# A helical minibinder on a phage head-tail adapter protein

The starting design is an 83-residue helical minibinder that sits against a phage head-tail adapter protein from Bacillaceae, possibly represented here by just one domain.

Target sequence: MWKNEYKPPRLKSSDLRIPVTFYEYEEKQGPLPGQKEKKILFECLAKIDGIWLKDMERAKQNGTLSEVTVIIRDPIGSYVPTNKHYIEINDDLYPDHYNIKHVQPDVQDRSFINIIGKLAS

Starting binder sequence: DARLRRLLEAFEDFFRRGAAEGFRAAFRERGPRGPFRFYAEIAREYSRDDLERLLRSADRYDEDRARVIEYMAESVLDYRDAQ

Here is the predicted structure of the unmutated complex.
């Protein structure tokens, strides 16, 4: 039954609507600027699939969206997401930042990848 | 078609910079939101039909170029639909 489970109908181009920014921290210690901050790695449109669709009980237990699924077109090596990277979602509904926990290809359409982000501390 | 060749060259240049240097170089040329500014410029100059014609031609290229065509053209179409 759900072993062949599909989420809702396959993603369409119009489903990727929310801009997301991938970044890492690169800090340079120094008396002078010490600016450092985030180094922007990649930007694209995404669909944000909240935990409430996959793990409602776990999301309710955590009190916030401790994890999100960020679905993007596979950039085919032009950007390689890793668990050192962070996600900023440019949408007021998702003000928190996330750290990439896991990346996996979309089983139904390999032109997409699913990025699991955990709430960054 | 000279228009579509120029489009493909723009896609390859943008994609190659991203792969080689990360999108930071693209951001500097196109502002803080580099890819979206690039997509907006392409969407203003090329129609949906132009993008779809390039996509239909992807099978005529080697695998690497076909993937660039598919990613870039679909990304521009995503951008148009999100507006």
């Amino acid at each position: 039954m759900w072993k062949n489970e599909y989420k809702p109908p396959r993603l369409k181009s119009s489903d990727l609507r929310i801009p997301v920014t991938f970044y890492e921290y690169e800090e340079k210690q120094g008396p002078l600027p010490g600016q450092k901050e985030k180094k922007i790695l990649f930007e694209c449109l995404a669909k944000i699939d909240g935990i409430w669709l996959k793990d409602m009980e776990r999301a309710k237990q955590n009190g916030t969206l401790s994890e999100v699924t960020v679905i993007i077109r596979d950039p085919i090596g032009s950007y390689v997401p890793t668990n050192k990277h962070y996600i900023e979602i440019n949408d007021d509904l998702y003000p928190d930042h996330y750290n990439i926990k896991h990346v996996q290809p979309d089983v139904q359409d390999r032109s997409f990848i699913n990025i699991i982000g955990k709430l960054a501390s | 078609d000279a228009r579509l060749r120029r489009l493909l060259e723009a896609f390859e240049d943008f994609f190659r910079r991203g792969a080689a240097e990360g999108f930071r170089a693209a951001f500097r040329e196109r502002g803080p939101r580099g890819p979206f500014r690039f997509y907006a410029e392409i969407a203003r100059e090329y129609s949906r039909d132009d993008l779809e014609r390039l996509l239909r031609s992807a099978d005529r290229y080697d695998e690497d170029r076909a993937r660039v065509i598919e990613y870039m053209a679909e990304s521009v179409l995503d951008y148009r639909d999100a507006q």

The binder's fifth helix supplies much of the interface. Its Tyr71 lies along the target from Arg73 to Ile76, while its Glu74 and Asp78 both form salt bridges with target Arg73. Asp78 also rests against target Ser13 and Leu16.

Phenylalanines reach in from the first three helices. Binder Phe15 meets the target's loop at Ile76 and Ser78, binder Phe23 and Phe27 line the target's strand from Ile40 to Glu43, and binder Phe36 covers target Pro19, Glu43, Cys44 and Leu45.

All structures and outcomes here are computed predictions, untested by experiment. Each step makes substitutions in the reference, the best binder so far, which changes only when a variant surpasses it.

## The fifth helix and its neighbour

Step 1 puts valine in place of Leu51 and arginine in place of Glu70, and binding is expected to decrease relative to the reference. Neither position, in the fourth and fifth helices respectively, holds a steady contact with the target before or after, so the contacts do not explain the loss.

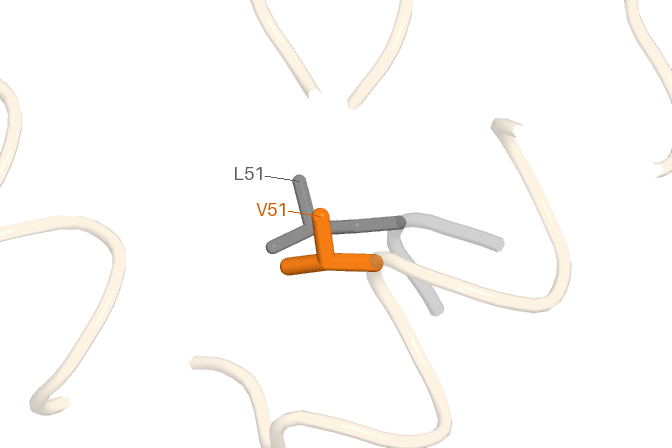
Valine in place of Leu51, with no target residue near enough to draw; close-ups show old side chains in gray, new ones in orange and target residues in blue. Only one of the repeated predictions is pictured each time, with dashes for its possible hydrogen bonds; the discussion ignores those that don't recur across predictions.

In step 2, phenylalanine in place of Met72 with alanine in place of Asp78 is likely very detrimental to binding. The variant cannot be placed reliably on the target. Met72 has no lasting target contact, whereas alanine removes the carboxylate that pairs with target Arg73. That is a plausible cause, though the bulkier residue 72 could also disturb the binder's fold.

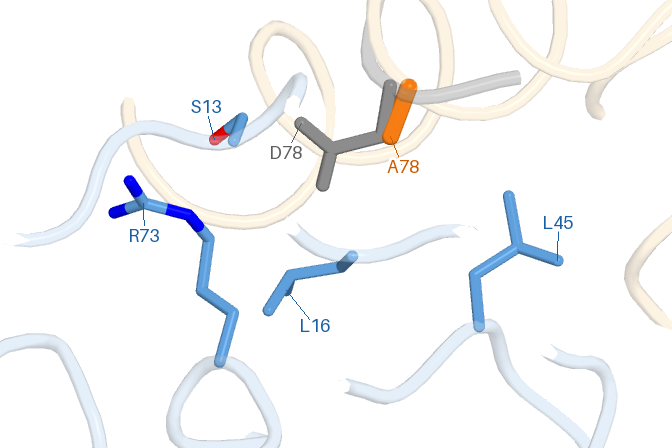
Alanine in place of Asp78, with target Ser13, Leu16, Leu45 and Arg73.

## The patch around target Pro19 and Cys44

For step 3, phenylalanine in place of Arg33 and leucine in place of Phe36, the predicted outcome against the reference is a loss. Binder loop residue 33 gives up a faint contact with target Glu43. Leu36 still reaches target Cys44 and Leu45 but no longer Pro19 or Glu43, suggesting that this patch suits the breadth of an aromatic ring.

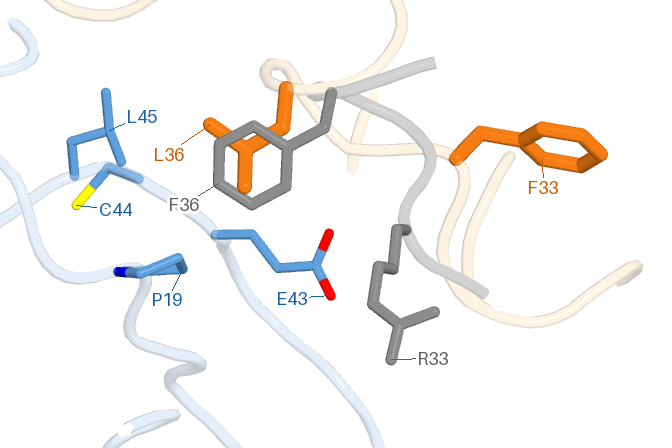
Leucine in place of Phe36 and phenylalanine in place of Arg33, with target Pro19, Glu43, Cys44 and Leu45.

Step 4 brings tyrosine in place of Arg33 and isoleucine in place of Phe36: modelled binding worsens greatly. No dependable arrangement of the complex emerges. Isoleucine, like leucine, lacks the flat face of phenylalanine, but both variants also replace Arg33, so the two positions cannot be judged separately.

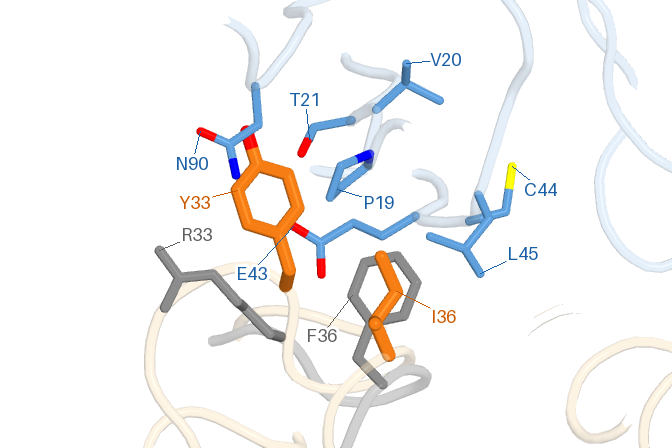
Isoleucine in place of Phe36 and tyrosine in place of Arg33, with target residues including Pro19, Glu43, Cys44 and Leu45.

## Target Arg73 and the strand at Ile40

Step 5 sets glutamate in place of Asp59 and tyrosine in place of Glu74 against the reference: predicted binding is stronger. Residue 59, in the fourth helix, stays clear of the target. Tyr74 gives up the salt bridge but still lies against target Arg73, and an aromatic ring can be a good partner for arginine's flat, charged group.

Elsewhere, binder Arg24 now meets target Ile40 and, despite their like charges, Lys39, while binder Phe27 leaves Ile40. The gain may therefore arise in more than one place. Both substitutions enter the reference.

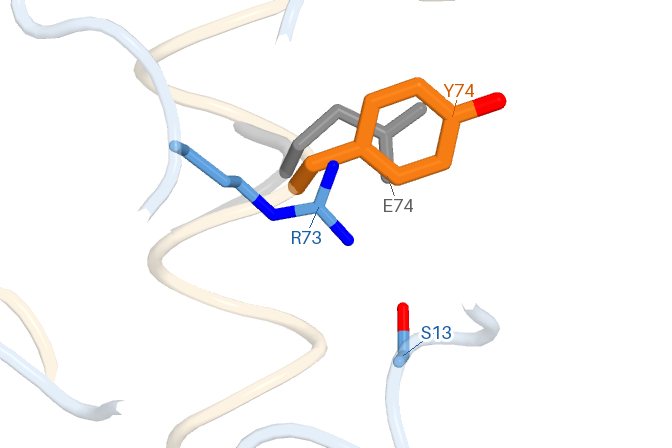
Tyrosine in place of Glu74, with target Ser13 and Arg73.

With proline in place of Arg24 and serine in place of Tyr79, in step 6, binding is expected to decrease sharply. Pro24 keeps the contact with target Ile40 but loses Lys39, and residue 79 only grazes target Leu45 in either form. Such modest changes hint at a cost within the binder, perhaps because proline lacks the backbone hydrogen donor that would support the second helix.

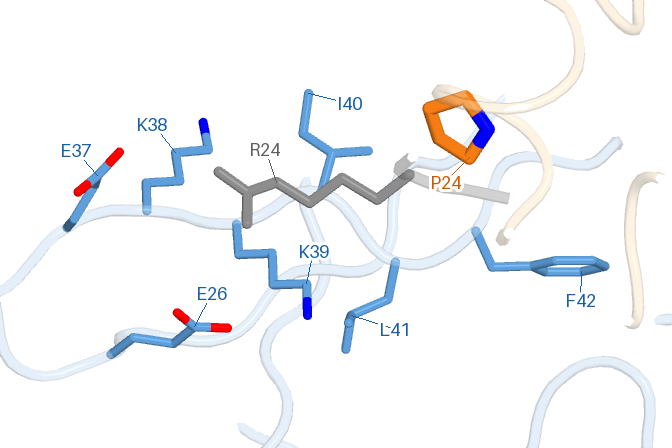
Proline in place of Arg24, with target residues including Lys39, Ile40, Leu41 and Phe42.

Step 7 combines tyrosine in place of Phe23, methionine in place of Phe27, phenylalanine in place of Tyr71 and glutamate in place of Asp78, a set likely to be very detrimental to binding. The binder's position becomes uncertain. Each substitution is chemically mild, yet all alter interface residues. Even glutamate, which keeps the charge, may be too long to preserve both Asp78's salt bridge to target Arg73 and its hydrogen bond to target Ser13.

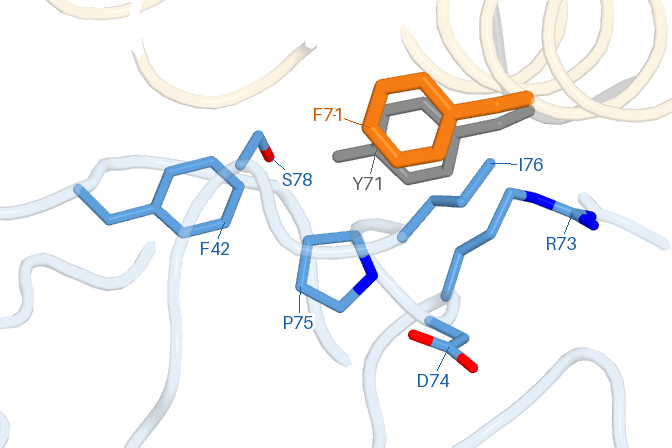
Phenylalanine in place of Tyr71, with target Phe42, Arg73, Asp74, Pro75, Ile76 and Ser78.

## Between target Ser13, Leu16 and Arg73

The computed outcome for step 8, tryptophan in place of Asp78 and isoleucine in place of Ala82, is a large loss. No trustworthy bound structure results. In the reference, Asp78 makes close polar contacts and Ala82 just brushes target Arg17 and Leu45. The larger, uncharged replacements forfeit the salt bridge and may crowd this end of the helix.

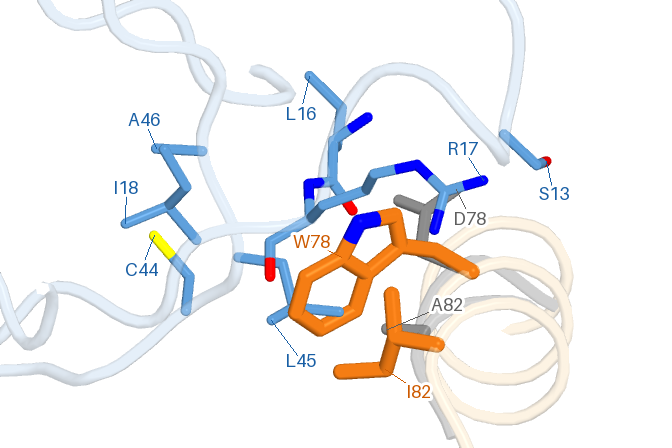
Tryptophan in place of Asp78 and isoleucine in place of Ala82, overlaid on the earlier pose near target Ser13, Leu16, Arg17 and Leu45.

Step 9 introduces methionine in place of Tyr71 and asparagine in place of Asp78: predicted binding worsens greatly. Again the complex cannot be modelled with confidence. Asparagine has aspartate's size without its charge, and methionine removes the ring lying along target Arg73 to Ile76. Either could account for the result.

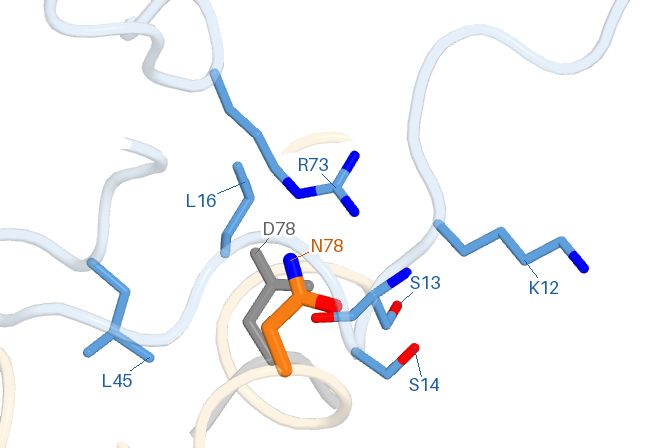
Asparagine in place of Asp78, overlaid on the earlier pose near target Ser13, Leu16 and Arg73.

## Around target Ser78 and Phe42

Step 10 compares methionine in place of Phe15 and tryptophan in place of Phe23 with the reference: predicted binding is about equivalent. Met15 retains target Ile76 but loses Pro75 and Ser78. Trp23 keeps target Phe42 and Ser78 and adds a hydrogen bond to the latter's backbone. A gain may be offsetting a loss, and neither substitution is carried forward.

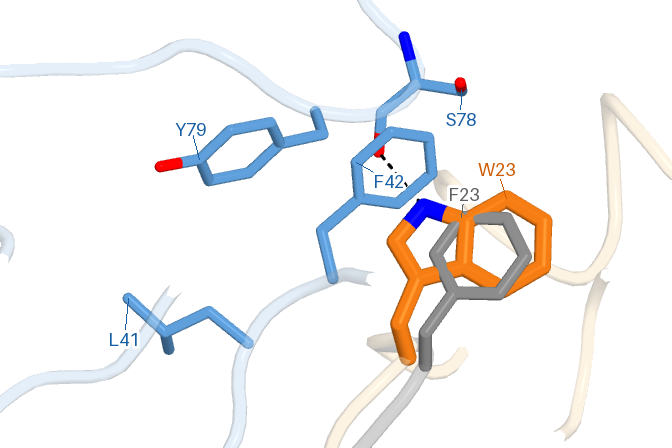
Tryptophan in place of Phe23, with target Leu41, Phe42, Ser78 and Tyr79.

Once step 11 puts serine in place of Phe15 and arginine in place of Gly18, binding is expected to fall steeply. Arg18 reaches target Phe42 and Ser78, but Ser15 has no steady hold on the target's loop. Binder Ala19 also loses target Ser78, and binder Arg24 leaves target Lys39. The loop seems to favor a sizeable nonpolar partner at position 15, which methionine partly supplies and serine cannot.

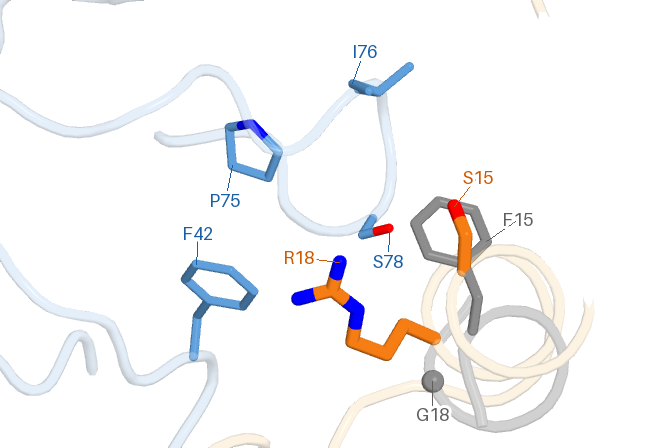
Serine in place of Phe15 and arginine in place of Gly18, with target Phe42, Pro75, Ile76 and Ser78.

## The target strand through Glu43

In step 12, tryptophan in place of Arg24, tyrosine in place of Arg28, asparagine in place of Gly34 and tyrosine in place of Pro35 are together likely detrimental to binding. Of the new residues only Tyr35 engages the target, at Phe42 and Glu43, and position 24 loses target Lys39 and Ile40.

The binder also shifts. Its Tyr74 and Ala82 gain target Arg10 and Leu45, while its Ala19 and Phe23 lose target Ser78 and Phe42, respectively. The added bulk appears to rearrange the interface without improving the fit.

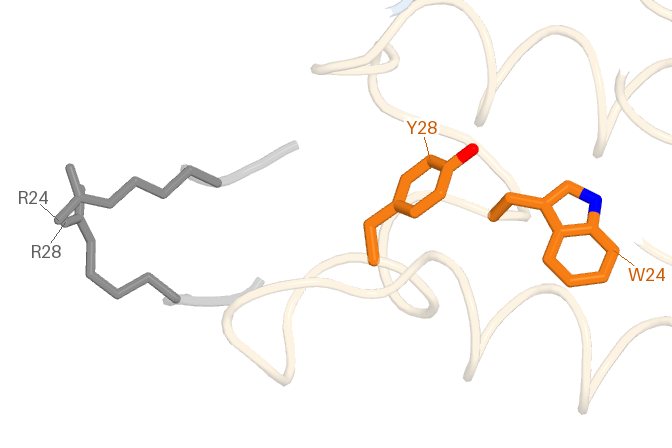
Tryptophan in place of Arg24 and tyrosine in place of Arg28, with the old binder overlaid on the new pose and no target residue near enough to draw.

For step 13, isoleucine in place of Ala19, leucine in place of Phe27, asparagine in place of Pro35 and arginine in place of Glu70, the predicted outcome is a gain. Ile19 extends alanine's contact with target Ser78 to Gly77, and Leu27 trades target Glu43 for the nonpolar Ile40 and Leu41. Asn35, which unlike proline can donate hydrogen bonds, bonds with target Glu43, including its backbone.

Nearby, the backbone of binder Arg33 also bonds to Glu43, binder Phe23 gains target Leu41, and binder Pro32 meets target Ile40 as Arg24 leaves it. A closer fit along the strand plausibly helps, though no substitution is isolated. Arg70, also present in step 1, still makes no steady target contact. All four join the reference.

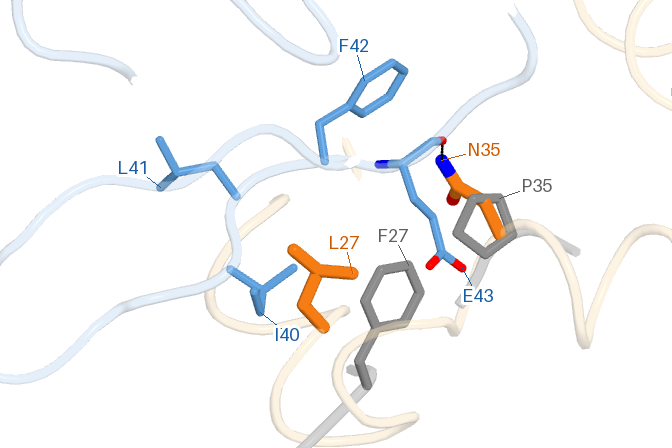
Leucine in place of Phe27 and asparagine in place of Pro35, with target Ile40, Leu41, Phe42 and Glu43.

## Binder Asp78 and the strand-facing residues

Step 14 brings tyrosine in place of both Phe23 and Asp78: computed binding worsens greatly. The variant finds no well-defined seat on the target. Tyr23 adds a hydroxyl where phenylalanine meets the nonpolar target Leu41 and Phe42, and Tyr78 cannot form the salt bridge to target Arg73. The acid-to-tyrosine exchange accepted at binder position 74 may not transfer one helical turn along.

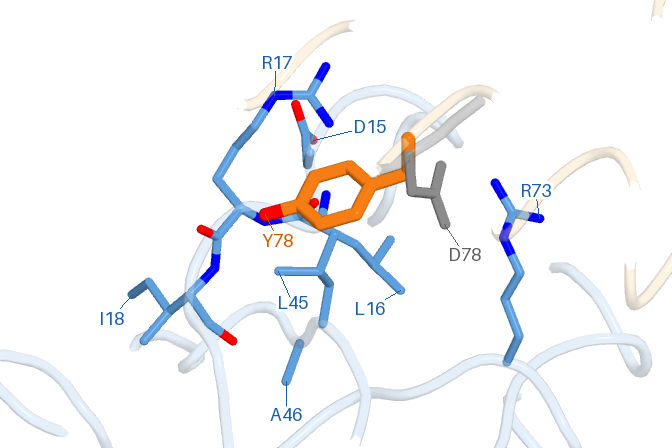
Tyrosine in place of Asp78, overlaid on the earlier pose near target Leu16, Arg17, Leu45 and Arg73.

Step 15 weighs leucine in place of Arg33 and phenylalanine in place of Asp78 against the reference: predicted binding is far weaker. The bound arrangement is left unresolved. Arg33 bonds to target Glu43 through its backbone, as leucine could in principle do, so the missing charge at position 78 is the likelier cause.

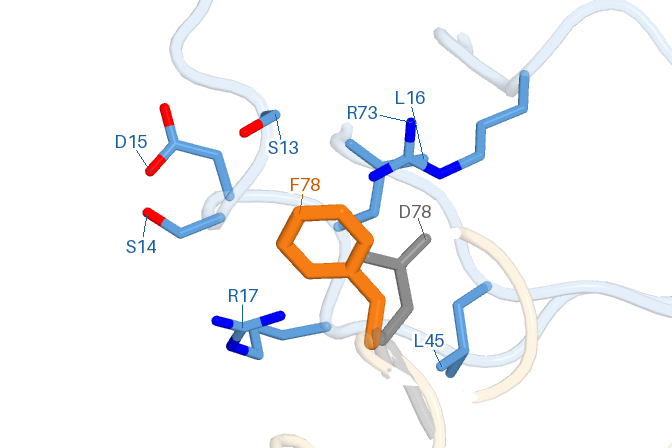
Phenylalanine in place of Asp78, overlaid on the earlier pose near target Ser13, Leu16, Leu45 and Arg73.

## The binder's first three helices

With aspartate in place of Ile19 and valine in place of Arg24, in step 16, binding is expected to decrease. Position 19 loses target Gly77 and Ser78, perhaps because a carboxylate is costly to bury there, and position 24 loses target Lys39. The binder shifts, drawing its Phe15 off target Ser78 and its Phe23 off target Leu41 and Phe42. New contacts with target Tyr6 and Asp74 apparently fail to compensate.

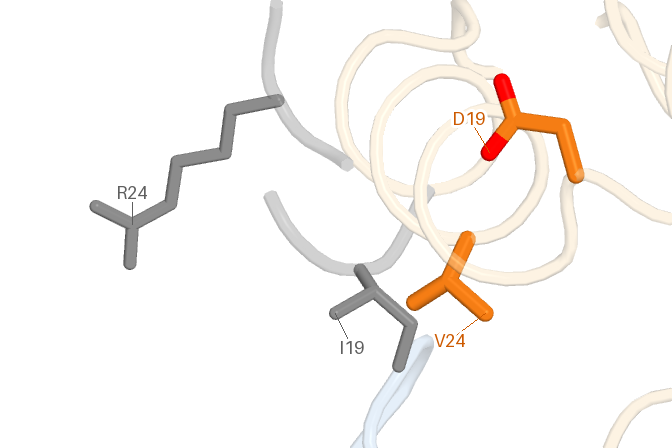
Aspartate in place of Ile19 and valine in place of Arg24, with the old binder overlaid on the new pose and no target residue near enough to draw.

In step 17, leucine in place of Phe11 with serine in place of Ala43 is likely beneficial for binding. Neither binder position steadily touches the target, before or after, so the effect is presumably indirect, through how the helices settle. Binder Arg67 gains a salt bridge to target Asp74, while binder Leu27 and Pro32 release target Ile40 and binder Gly34 loses a backbone hydrogen bond to target Glu43. Both substitutions pass into the reference.

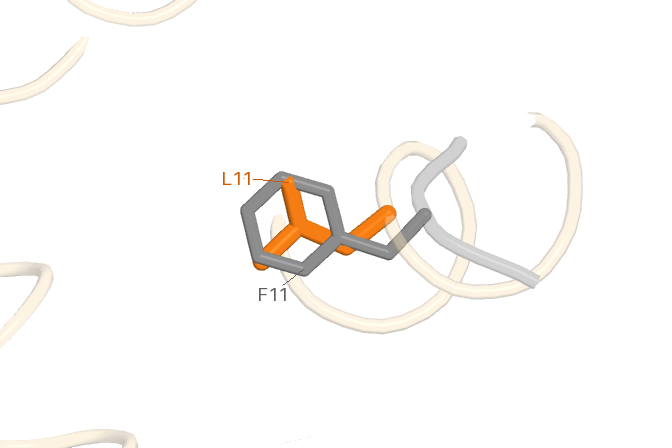
Leucine in place of Phe11, with no target residue near enough to draw.

## The partners of target Arg73

The modelled outcome for step 18, valine in place of Phe23 and asparagine in place of Asp78, is a large loss. Asn78 still hydrogen-bonds to target Ser13 but loses Leu16 and the salt bridge to Arg73, which suggests that hydrogen bonding cannot stand in for charge. Valine may share the blame: where Phe23 rests on target Ile40, Leu41 and Glu43, it merely skims Phe42 and Glu43. Binder Phe15, Ile19 and Ala82 also lose target Ile76, Gly77 and Leu45, respectively.

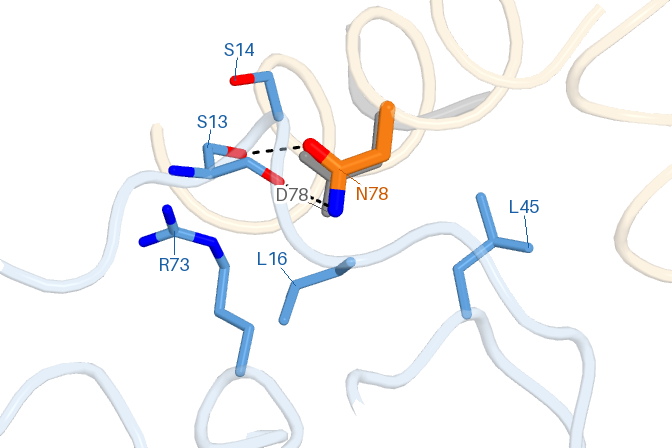
Asparagine in place of Asp78, with target Ser13, Ser14, Leu16, Leu45 and Arg73.

Step 19 introduces phenylalanine in place of Tyr71 and alanine in place of Asp78: predicted binding worsens greatly. No reliable complex emerges. Phenylalanine keeps the ring that lies along target Arg73 to Ile76, whereas alanine can bond to neither target Ser13 nor Arg73. Alanine is thus the stronger suspect, though the tyrosine hydroxyl may matter too.

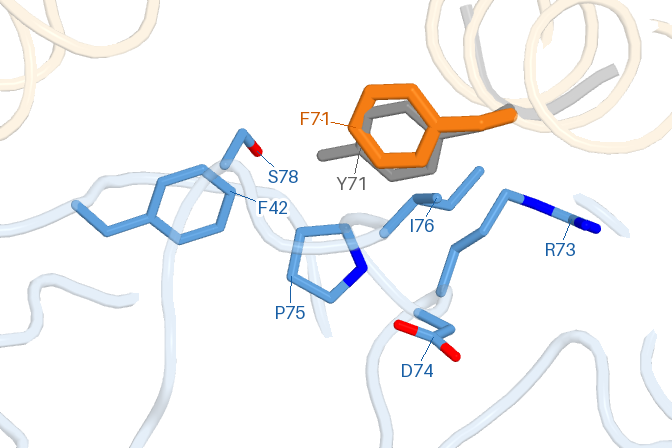
Phenylalanine in place of Tyr71, with target Phe42, Arg73, Asp74, Pro75, Ile76 and Ser78.

## The whole interface

The best design is the reference set at step 17. It carries Leu11, Ile19, Leu27, Asn35, Ser43, Glu59, Arg70 and Tyr74. Its predicted binding is far better than that of the starting design, and its interface is modelled with confidence.

Final binder sequence: DARLRRLLEALEDFFRRGIAEGFRAALRERGPRGNFRFYAEISREYSRDDLERLLRSAERYDEDRARVIRYMAYSVLDYRDAQ

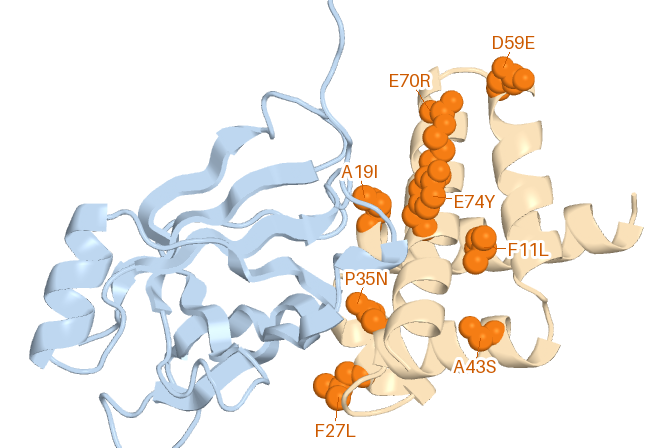
The final complex, with the target in pale blue, the binder in pale orange and side chains that differ from the start as orange spheres.

The predictions most consistently favor aspartate at binder position 78, pairing with target Arg73 and hydrogen-bonding to target Ser13. Every variant that replaces it fares far worse, although each also carries another change. Along the same helix, they favor Tyr71 against target Arg73 to Ile76, Tyr74 beside target Arg73, and Arg67 opposite target Asp74.

Elsewhere the favored binder is largely nonpolar. Its Phe15 and Ile19 cover the target's loop from Ile76 to Ser78, its Phe23 lies on the target's strand, and its Phe36 spans the patch from target Pro19 to Leu45. Methionine at 15 and tryptophan at 23 appear tolerated as a pair. At binder position 35, asparagine adds a hydrogen bond to the backbone of target Glu43.

Since the substitutions come in groups, the cautions remain inferences. The predictions argue against neutralizing or enlarging binder residue 78, removing the rings at 23 and 36, placing small polar or charged side chains at 15 and 19, and putting proline within the second helix.